# Fitting a minibinder to the helices of an IS110 family transposase

How do you hold on to a surface where small alanines and exposed aromatic rings lie between charged side chains? Nonpolar groups gain from being covered, but charged ones give up water reluctantly. That was the problem posed by this mostly helical site on an IS110 family transposase from Actinomycetes.

The target sequence: MTSMTVGPTEQVVSRQIIIGVDTHKYAHVAVALDHLGARIAAQHVAANREGYAQLEAWAASLAGNGRVLAYGVEGTGSYGVGLASFLRRAGHRVIEVNRGDRRSRRSNGKSDTLDAEAAARAVLGIARRSRSQPTGPLR

The starting binder, 63 residues long: PSPLQTYAKSILRRLEESGVDPKKKARLRRRLEALIRDGEPTKENWEKALEVRDEVFDAIANQ

Predicted starting complex, target first:
């Protein structure tokens, strides 16, 4: 690592993004989409407070001067509960994702990154509405 | 920059954009700036970052 503490401004990033998260017992996988649905990046973090902070920081760095419009999180009542609570405390918009049909395919060795991307896409339209937190047609 | 420094910068941005009392904002800013300046990603420094994060968001919620 170079000795740079705060790099000079070389490029000002300003994006509105959506983060989808596929949650597991010991780790979470996140995918970022821009507001048009183009995939930007993916990240893996540990399922603990340091990992939640790293995920939040990663998302903030991708958005730059913009913002994270919403996090679509799978399993907010199970493996995703800690992350959802952590994000909500900071005022982030967390939308619960129900992925029943995606779960039926896991016997085929699905990628966690694909599941995280699907979570982001599931909330994309809702996330772009900035007026209120919709309850959404969750099953 | 380290993940810890990046995180502290994101929290500082949220604080600076807030309407938190200027005196309280200055105290919280100093703690975040220390992490940005000396932010080795040790367990201790993550705990400090998470503690100051909680205080920042509590302050924003009470503004």
């Amino acid at each position: 690592m170079t000795s740079m503490t705060v790099g000079p401004t070389e490029q000002v990033v300003s994006r509105q993004i959506i983060i989808g998260v596929d949650t597991h017992k010991y780790a979470h996988v996140a995918v970022a989409l821009d507001h048009l649905g183009a995939r930007i990046a993916a990240q893996h973090v540990a399922a603990n407070r340091e990992g939640y902070a790293q995920l939040e920081a990663w998302a903030a760095s991708l958005a730059g001067n913009g913002r994270v419009l919403a996090y679509g999180v799978e399993g907010t009542g199970s493996y995703g509960v800690g992350l959802a609570s952590f994000l909500r405390r900071a005022g982030h918009r967390v939308i619960e994702v129900n992925r029943g049909d995606r779960r039926s395919r896991r016997s085929n060795g699905k990628s966690d990154t694909l599941d995280a991307e699907a979570a982001a896409r599931a909330v994309l339209g809702i996330a772009r509405r900035s007026r209120s937190q919709p309850t959404g047609p969750l099953r | 920059p380290s993940p810890l420094q990046t995180y502290a910068k994101s929290i500082l941005r949220r604080l600076e954009e807030s309407g938190v009392d200027p005196k309280k904002k200055a105290r919280l800013r100093r703690r975040l700036e220390a992490l940005i300046r000396d932010g080795e990603p040790t367990k201790e420094n993550w705990e400090k970052a998470l503690e100051v994060r909680d205080e920042v968001f509590d302050a924003i919620a009470n503004q």

All the structures and outcomes here were predicted by computer, and none was tested at the bench.

Let's get our bearings. On the binder's first helix, Y7 lay against target A53, E56 and A57 and hydrogen-bonded to E56, while R14 reached the backbone of A90. On its third helix, W46, L50 and F57 supplied nonpolar surface, and R53 and D54 formed salt bridges. Each mutant was built on the best design to that point, the current lead, and compared with it.

## 1. S2F

S2F scored about level with the starting design, which remained the current lead. The binder's loop serine had no lasting contact, whereas phenylalanine settled against target Q54, A57 and W58. The contacts don't explain why covering this extra surface brought no gain.

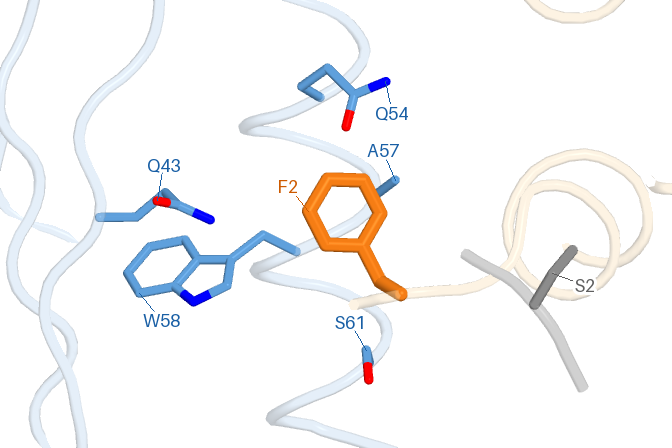
S2F near target Q54, A57 and W58 (blue), with the old side chain (gray) overlaid on the pose of the new (orange). Throughout, dashed lines are the polar contacts of just the one model drawn; a bond that most other predictions lack is treated as absent in the text.

## 2. R53Y

R53Y was favored by the calculation and became the current lead. Arginine, on the binder's third helix, had formed a salt bridge with target E56. Tyrosine gave that up, kept the packing on F86 and the hydrogen bond to its backbone, and added packing on R89.

Nearby, binder F57 and the backbone of binder D54 also engaged target R89, while binder Y7 lost its hydrogen bond to E56. A neutral ring probably suited the neighborhood of R89 better than another positive charge.

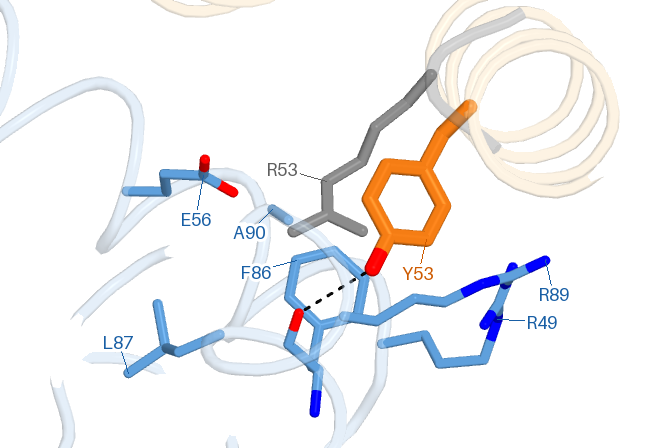
R53Y among target E56, F86, R89 and A90.

## 3. R14I

With R14I, predicted binding was far weaker. The arginine on the binder's first helix had hydrogen-bonded to the backbone of target A90, which an isoleucine side chain cannot do. No reliable pose emerged.

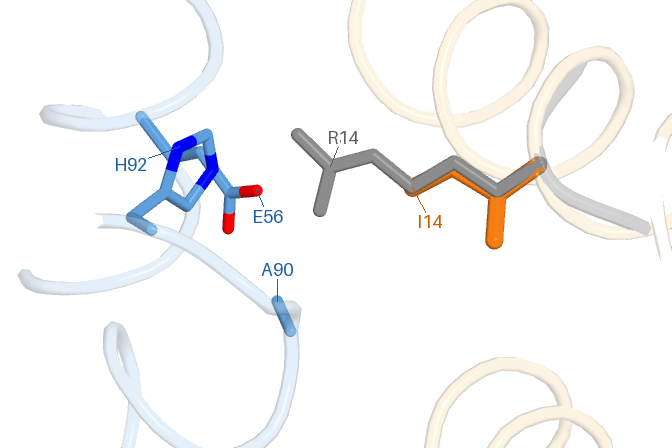
R14I overlaid on the earlier pose, near target E56, A90 and H92.

## 4. R14M

R14M scored far below the current lead. Methionine has much of arginine's length and flexibility, but no donor for the backbone of target A90. The binder could not be placed with confidence, suggesting that reach alone was insufficient.

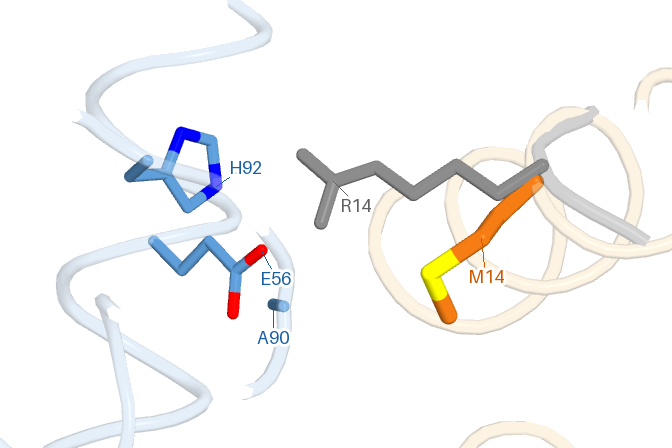
R14M set into the earlier pose, beside target E56, A90 and H92.

## 5. Y7D

The calculation strongly disfavored Y7D. The binder's tyrosine had covered target A53, E56 and A57. Aspartate removed that ring and would have put a negative charge near E56, and either change might explain why no dependable pose was found.

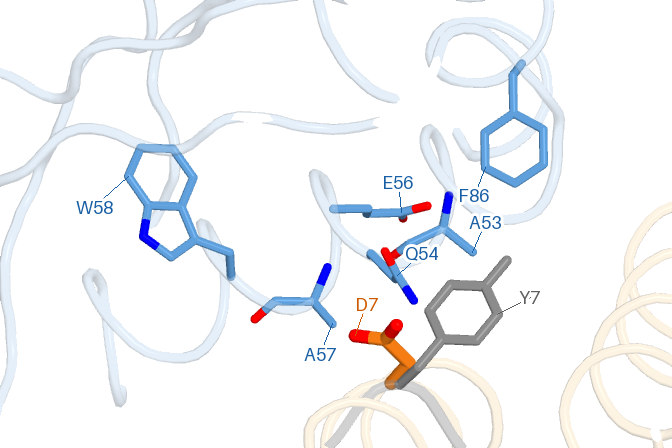
Y7D superimposed on the earlier pose, with target A53, E56, A57 and F86.

## 6. D54A

Predicted binding became much weaker with D54A. From the binder's third helix, aspartate had formed salt bridges with target R49 and R89. Alanine left those arginines without this counter-charge, a likely reason the arrangement of the complex became uncertain.

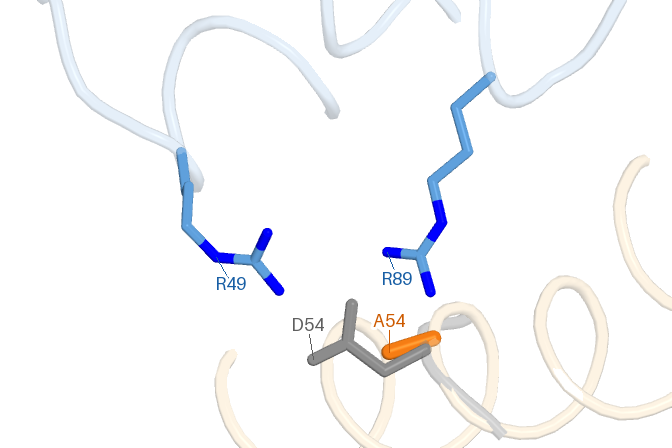
D54A overlaid on the earlier pose, facing target R49 and R89.

## 7. R14S

R14S was heavily disfavored by the calculation, and gave no trustworthy pose. Serine can donate a hydrogen bond, but was probably too short to reach target A90. Together with isoleucine and methionine, it suggested that this binder position needed both length and a polar tip.

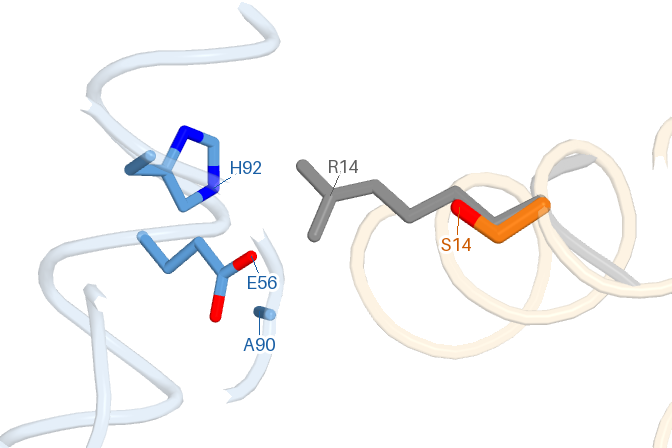
R14S placed in the earlier pose, near target E56, A90 and H92.

## 8. D54E

D54E scored well below the current lead. Notice that the binder kept its negative charge and gained only a methylene group, yet could no longer be docked reliably. The salt bridges to target R49 and R89 apparently depended on exactly where the carboxylate sat.

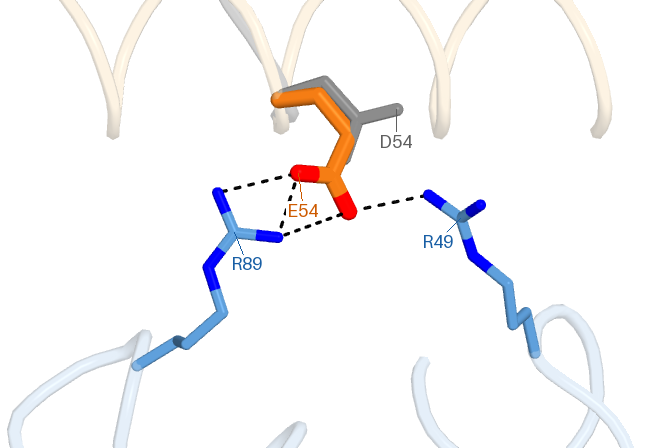
D54E with target R49 and R89.

## 9. Y53I

For Y53I, predicted binding was much weaker, and the pose was left unresolved. The binder's tyrosine had rested on target F86 and R89 while hydrogen-bonding to the F86 backbone. Short, branched isoleucine lacked the reach and the donor that tyrosine and arginine shared, which may account for the loss.

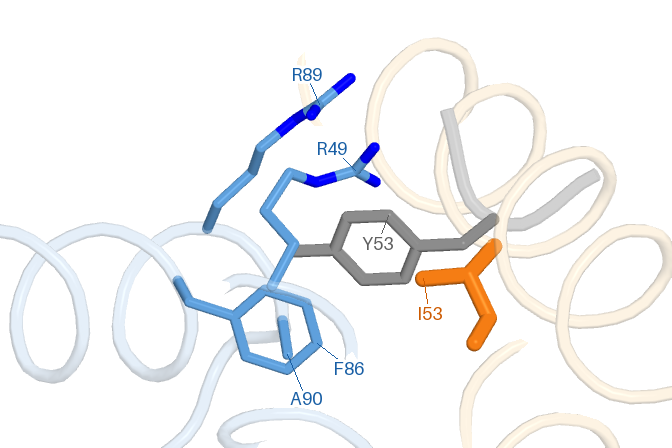
Y53I amid target R49, F86, R89 and A90.

## 10. F57E

The calculation disfavored F57E by a wide margin. Phenylalanine on the binder's third helix had lain against target R89 and A90. Glutamate could in principle pair with that arginine, but no convincing complex formed, so nonpolar cover seemed more valuable here than charge.

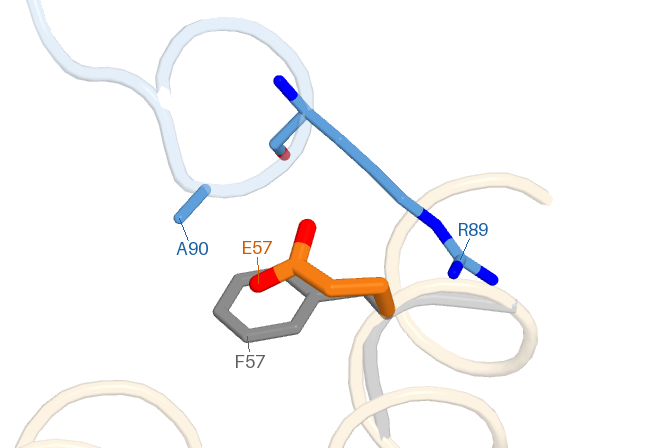
F57E overlaid on the earlier pose, next to target R89 and A90.

## 11. Y7F

Y7F scored above the current lead and took its place, with R53Y retained. The binder's tyrosine had packed on target A53, E56 and A57, while phenylalanine packed on A53 and F86. The hydroxyl had already lost its bond to E56, and removing it plausibly let the ring settle into more nonpolar surroundings.

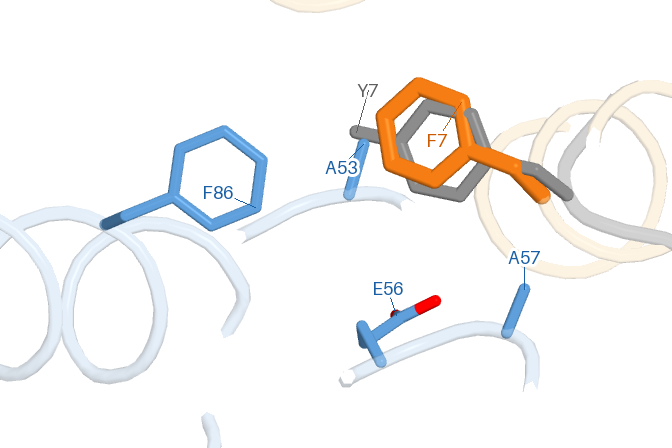
Y7F with target A53, E56, A57 and F86.

## 12. F7L

F7L made predicted binding far weaker. Leucine only grazed target A53, E56 and A57, and no longer lay on F86. Binder T6 lost its packing on A57, and binder Y53 traded its contact with R89 and its bond to the F86 backbone for packing and hydrogen bonding with E56. An aromatic ring at position 7 seemed to hold its neighbors in place too.

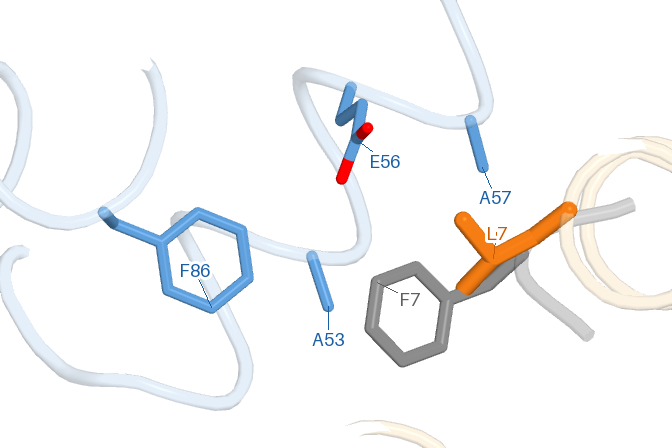
F7L beside target A53, E56, A57 and F86.

## 13. R14M

R14M, now tried alongside R53Y/Y7F, was strongly disfavored by the calculation. Once again the binder lost its donor to the backbone of target A90, and its placement was uncertain. The phenylalanine at binder position 7 did not compensate.

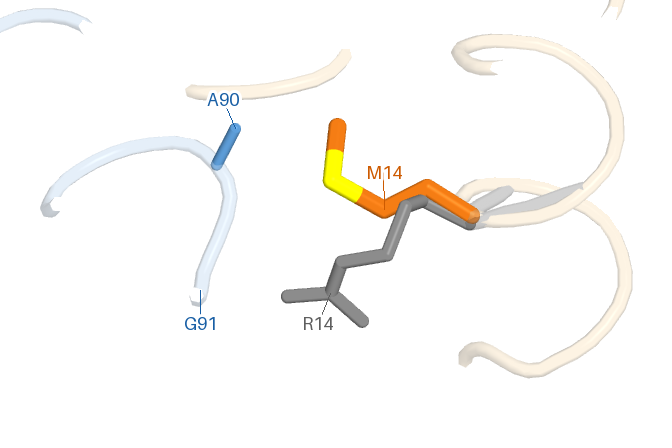
R14M superimposed on the earlier pose, near target A90 and G91.

## 14. L50F

L50F came in far below the current lead, without a credible pose. Leucine on the binder's third helix had fitted against target R49 and F86. Phenylalanine is also nonpolar, but larger and stiffer, and may have crowded that space.

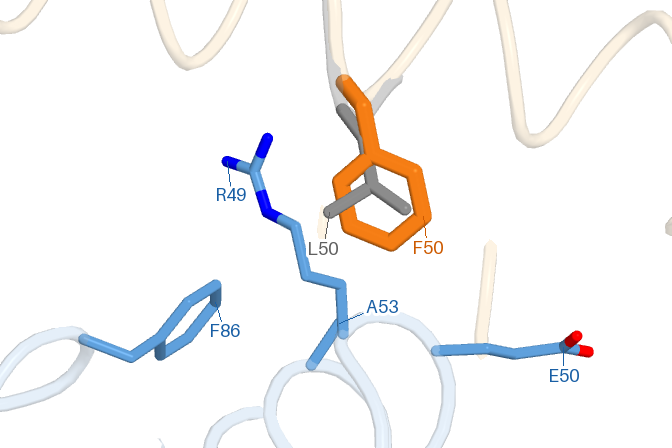
L50F among target R49, E50, A53 and F86.

## 15. P3L

Predicted binding was stronger with P3L, which joined R53Y/Y7F in a new current lead. Proline, near the start of the binder's first helix, had only brushed target A57. Leucine packed against both A57 and W58, probably extending the nonpolar interface. S2F had reached those same residues without benefit, so where the side chain came from may have mattered.

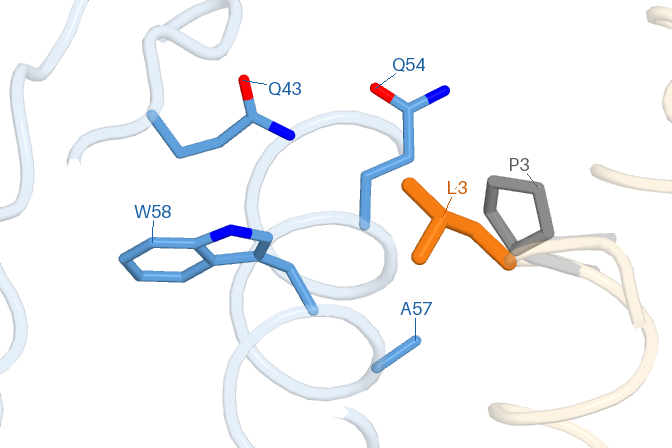
P3L next to target Q43, Q54, A57 and W58.

## 16. K43N

The calculation came down heavily against K43N, and offered no secure pose. This lysine on the binder's third helix had no persistent contact with the target, so the contacts don't explain the result. Asparagine's poorer helix propensity, or the loss of a positive charge near target E50, might have contributed.

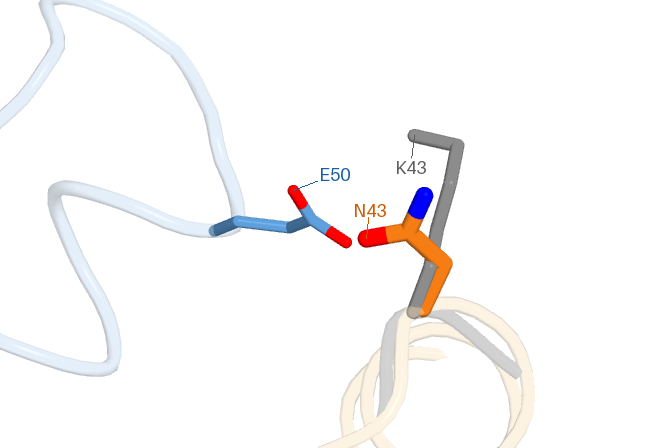
K43N set into the earlier pose, with target E50.

## 17. F57V

F57V scored below the current lead. Valine still touched target R89 but no longer covered A90. Binder Y53 picked up packing on A90, while the backbone of binder D54 lost its hydrogen bond to R89. A small nonpolar side chain apparently did only part of the ring's job.

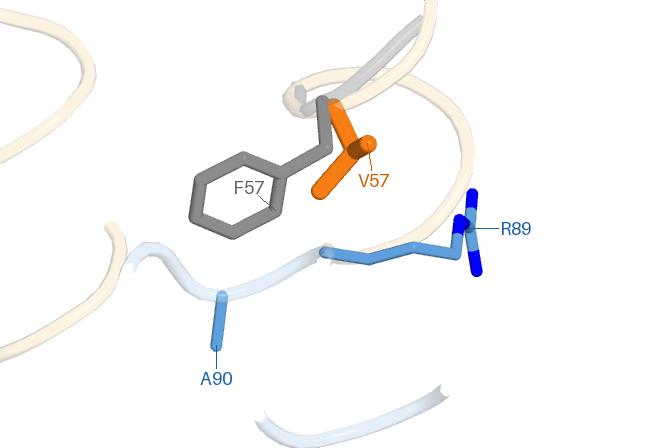
F57V facing target R89 and A90.

## 18. R14M

On the lead carrying P3L, R14M gave far weaker predicted binding. This time the binder adopted a different pose, in which methionine had no stable contact with the target. In every background tested, then, arginine and its bond to target A90 seemed to help fix the binder's position.

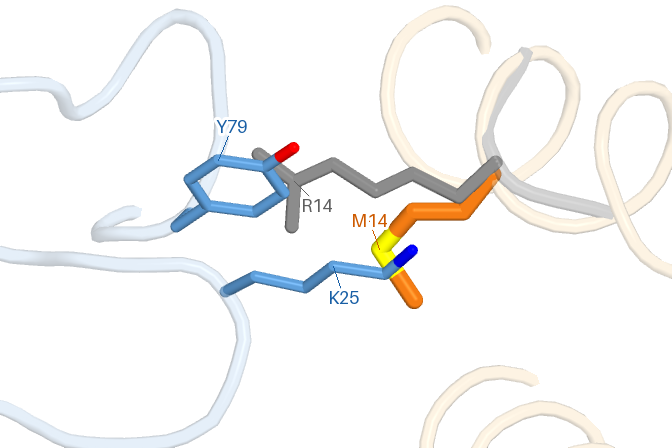
R14M near target K25 and Y79, with the old binder overlaid on the new pose.

## 19. Y53H

Y53H was disfavored by the calculation. The binder shifted to another pose, where histidine left target F86 and R89, packed on target A46 and E50, and hydrogen-bonded to the A46 backbone. Histidine offers a ring and a donor, but was perhaps too short to bond to F86 as tyrosine and arginine had.

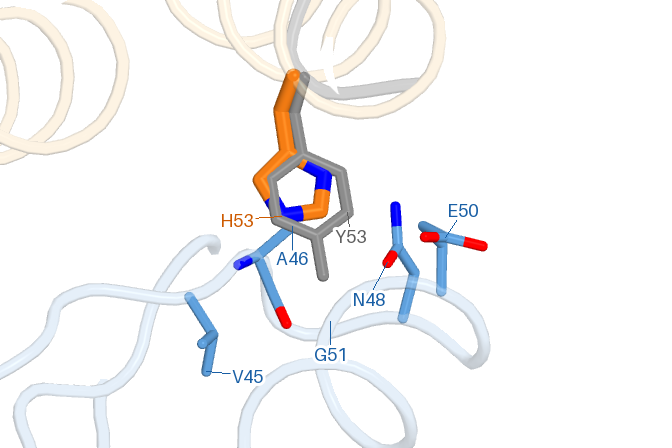
Y53H near target A46 and E50, with the old binder overlaid on the new pose.

## What this target wanted

The best design overall was P3L/Y7F/R53Y, which scored far above the start and had a confidently predicted interface.

Its sequence: PSLLQTFAKSILRRLEESGVDPKKKARLRRRLEALIRDGEPTKENWEKALEVYDEVFDAIANQ

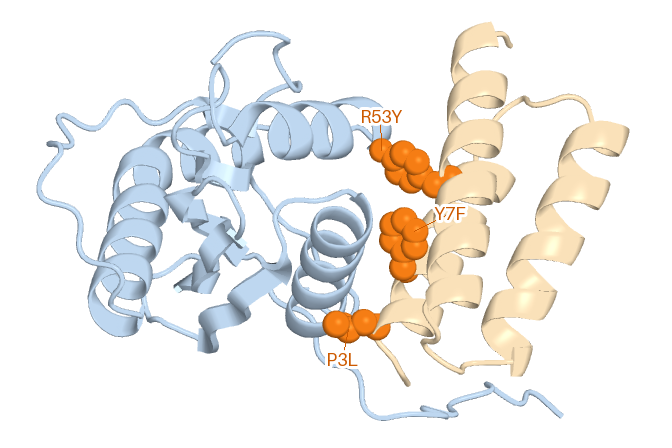
The final complex, with the target pale blue, the binder pale orange and the side chains that differ from the start as orange spheres.

So what should you take home? On the binder's first helix, the predictions favored leucine at position 3 against target A57 and W58, phenylalanine at 7 against A53 and F86, and arginine at 14 to reach the backbone of A90.

On the third helix, they favored leucine at 50 against target R49, E50 and F86, tyrosine at 53 to cover F86 and R89 and bond to the F86 backbone, aspartate at 54 to pair with R49 and R89, and phenylalanine at 57 over R89 and A90. Binder T6 on target A57, binder W46 on target E50, A53 and Q54, and the salt bridge from binder D58 to R89 completed the interface, though none was varied.

The predictions argued against shrinking or charging the rings at binder positions 7 and 57, putting isoleucine or histidine at 53, enlarging L50, or replacing K43 with asparagine. They also disfavored nonpolar or short side chains at 14, and removing or lengthening the acid at 54. Above all, they favored well-fitted nonpolar cover over the target's alanines and aromatic rings, with polar groups of just the length to meet its backbone and arginines.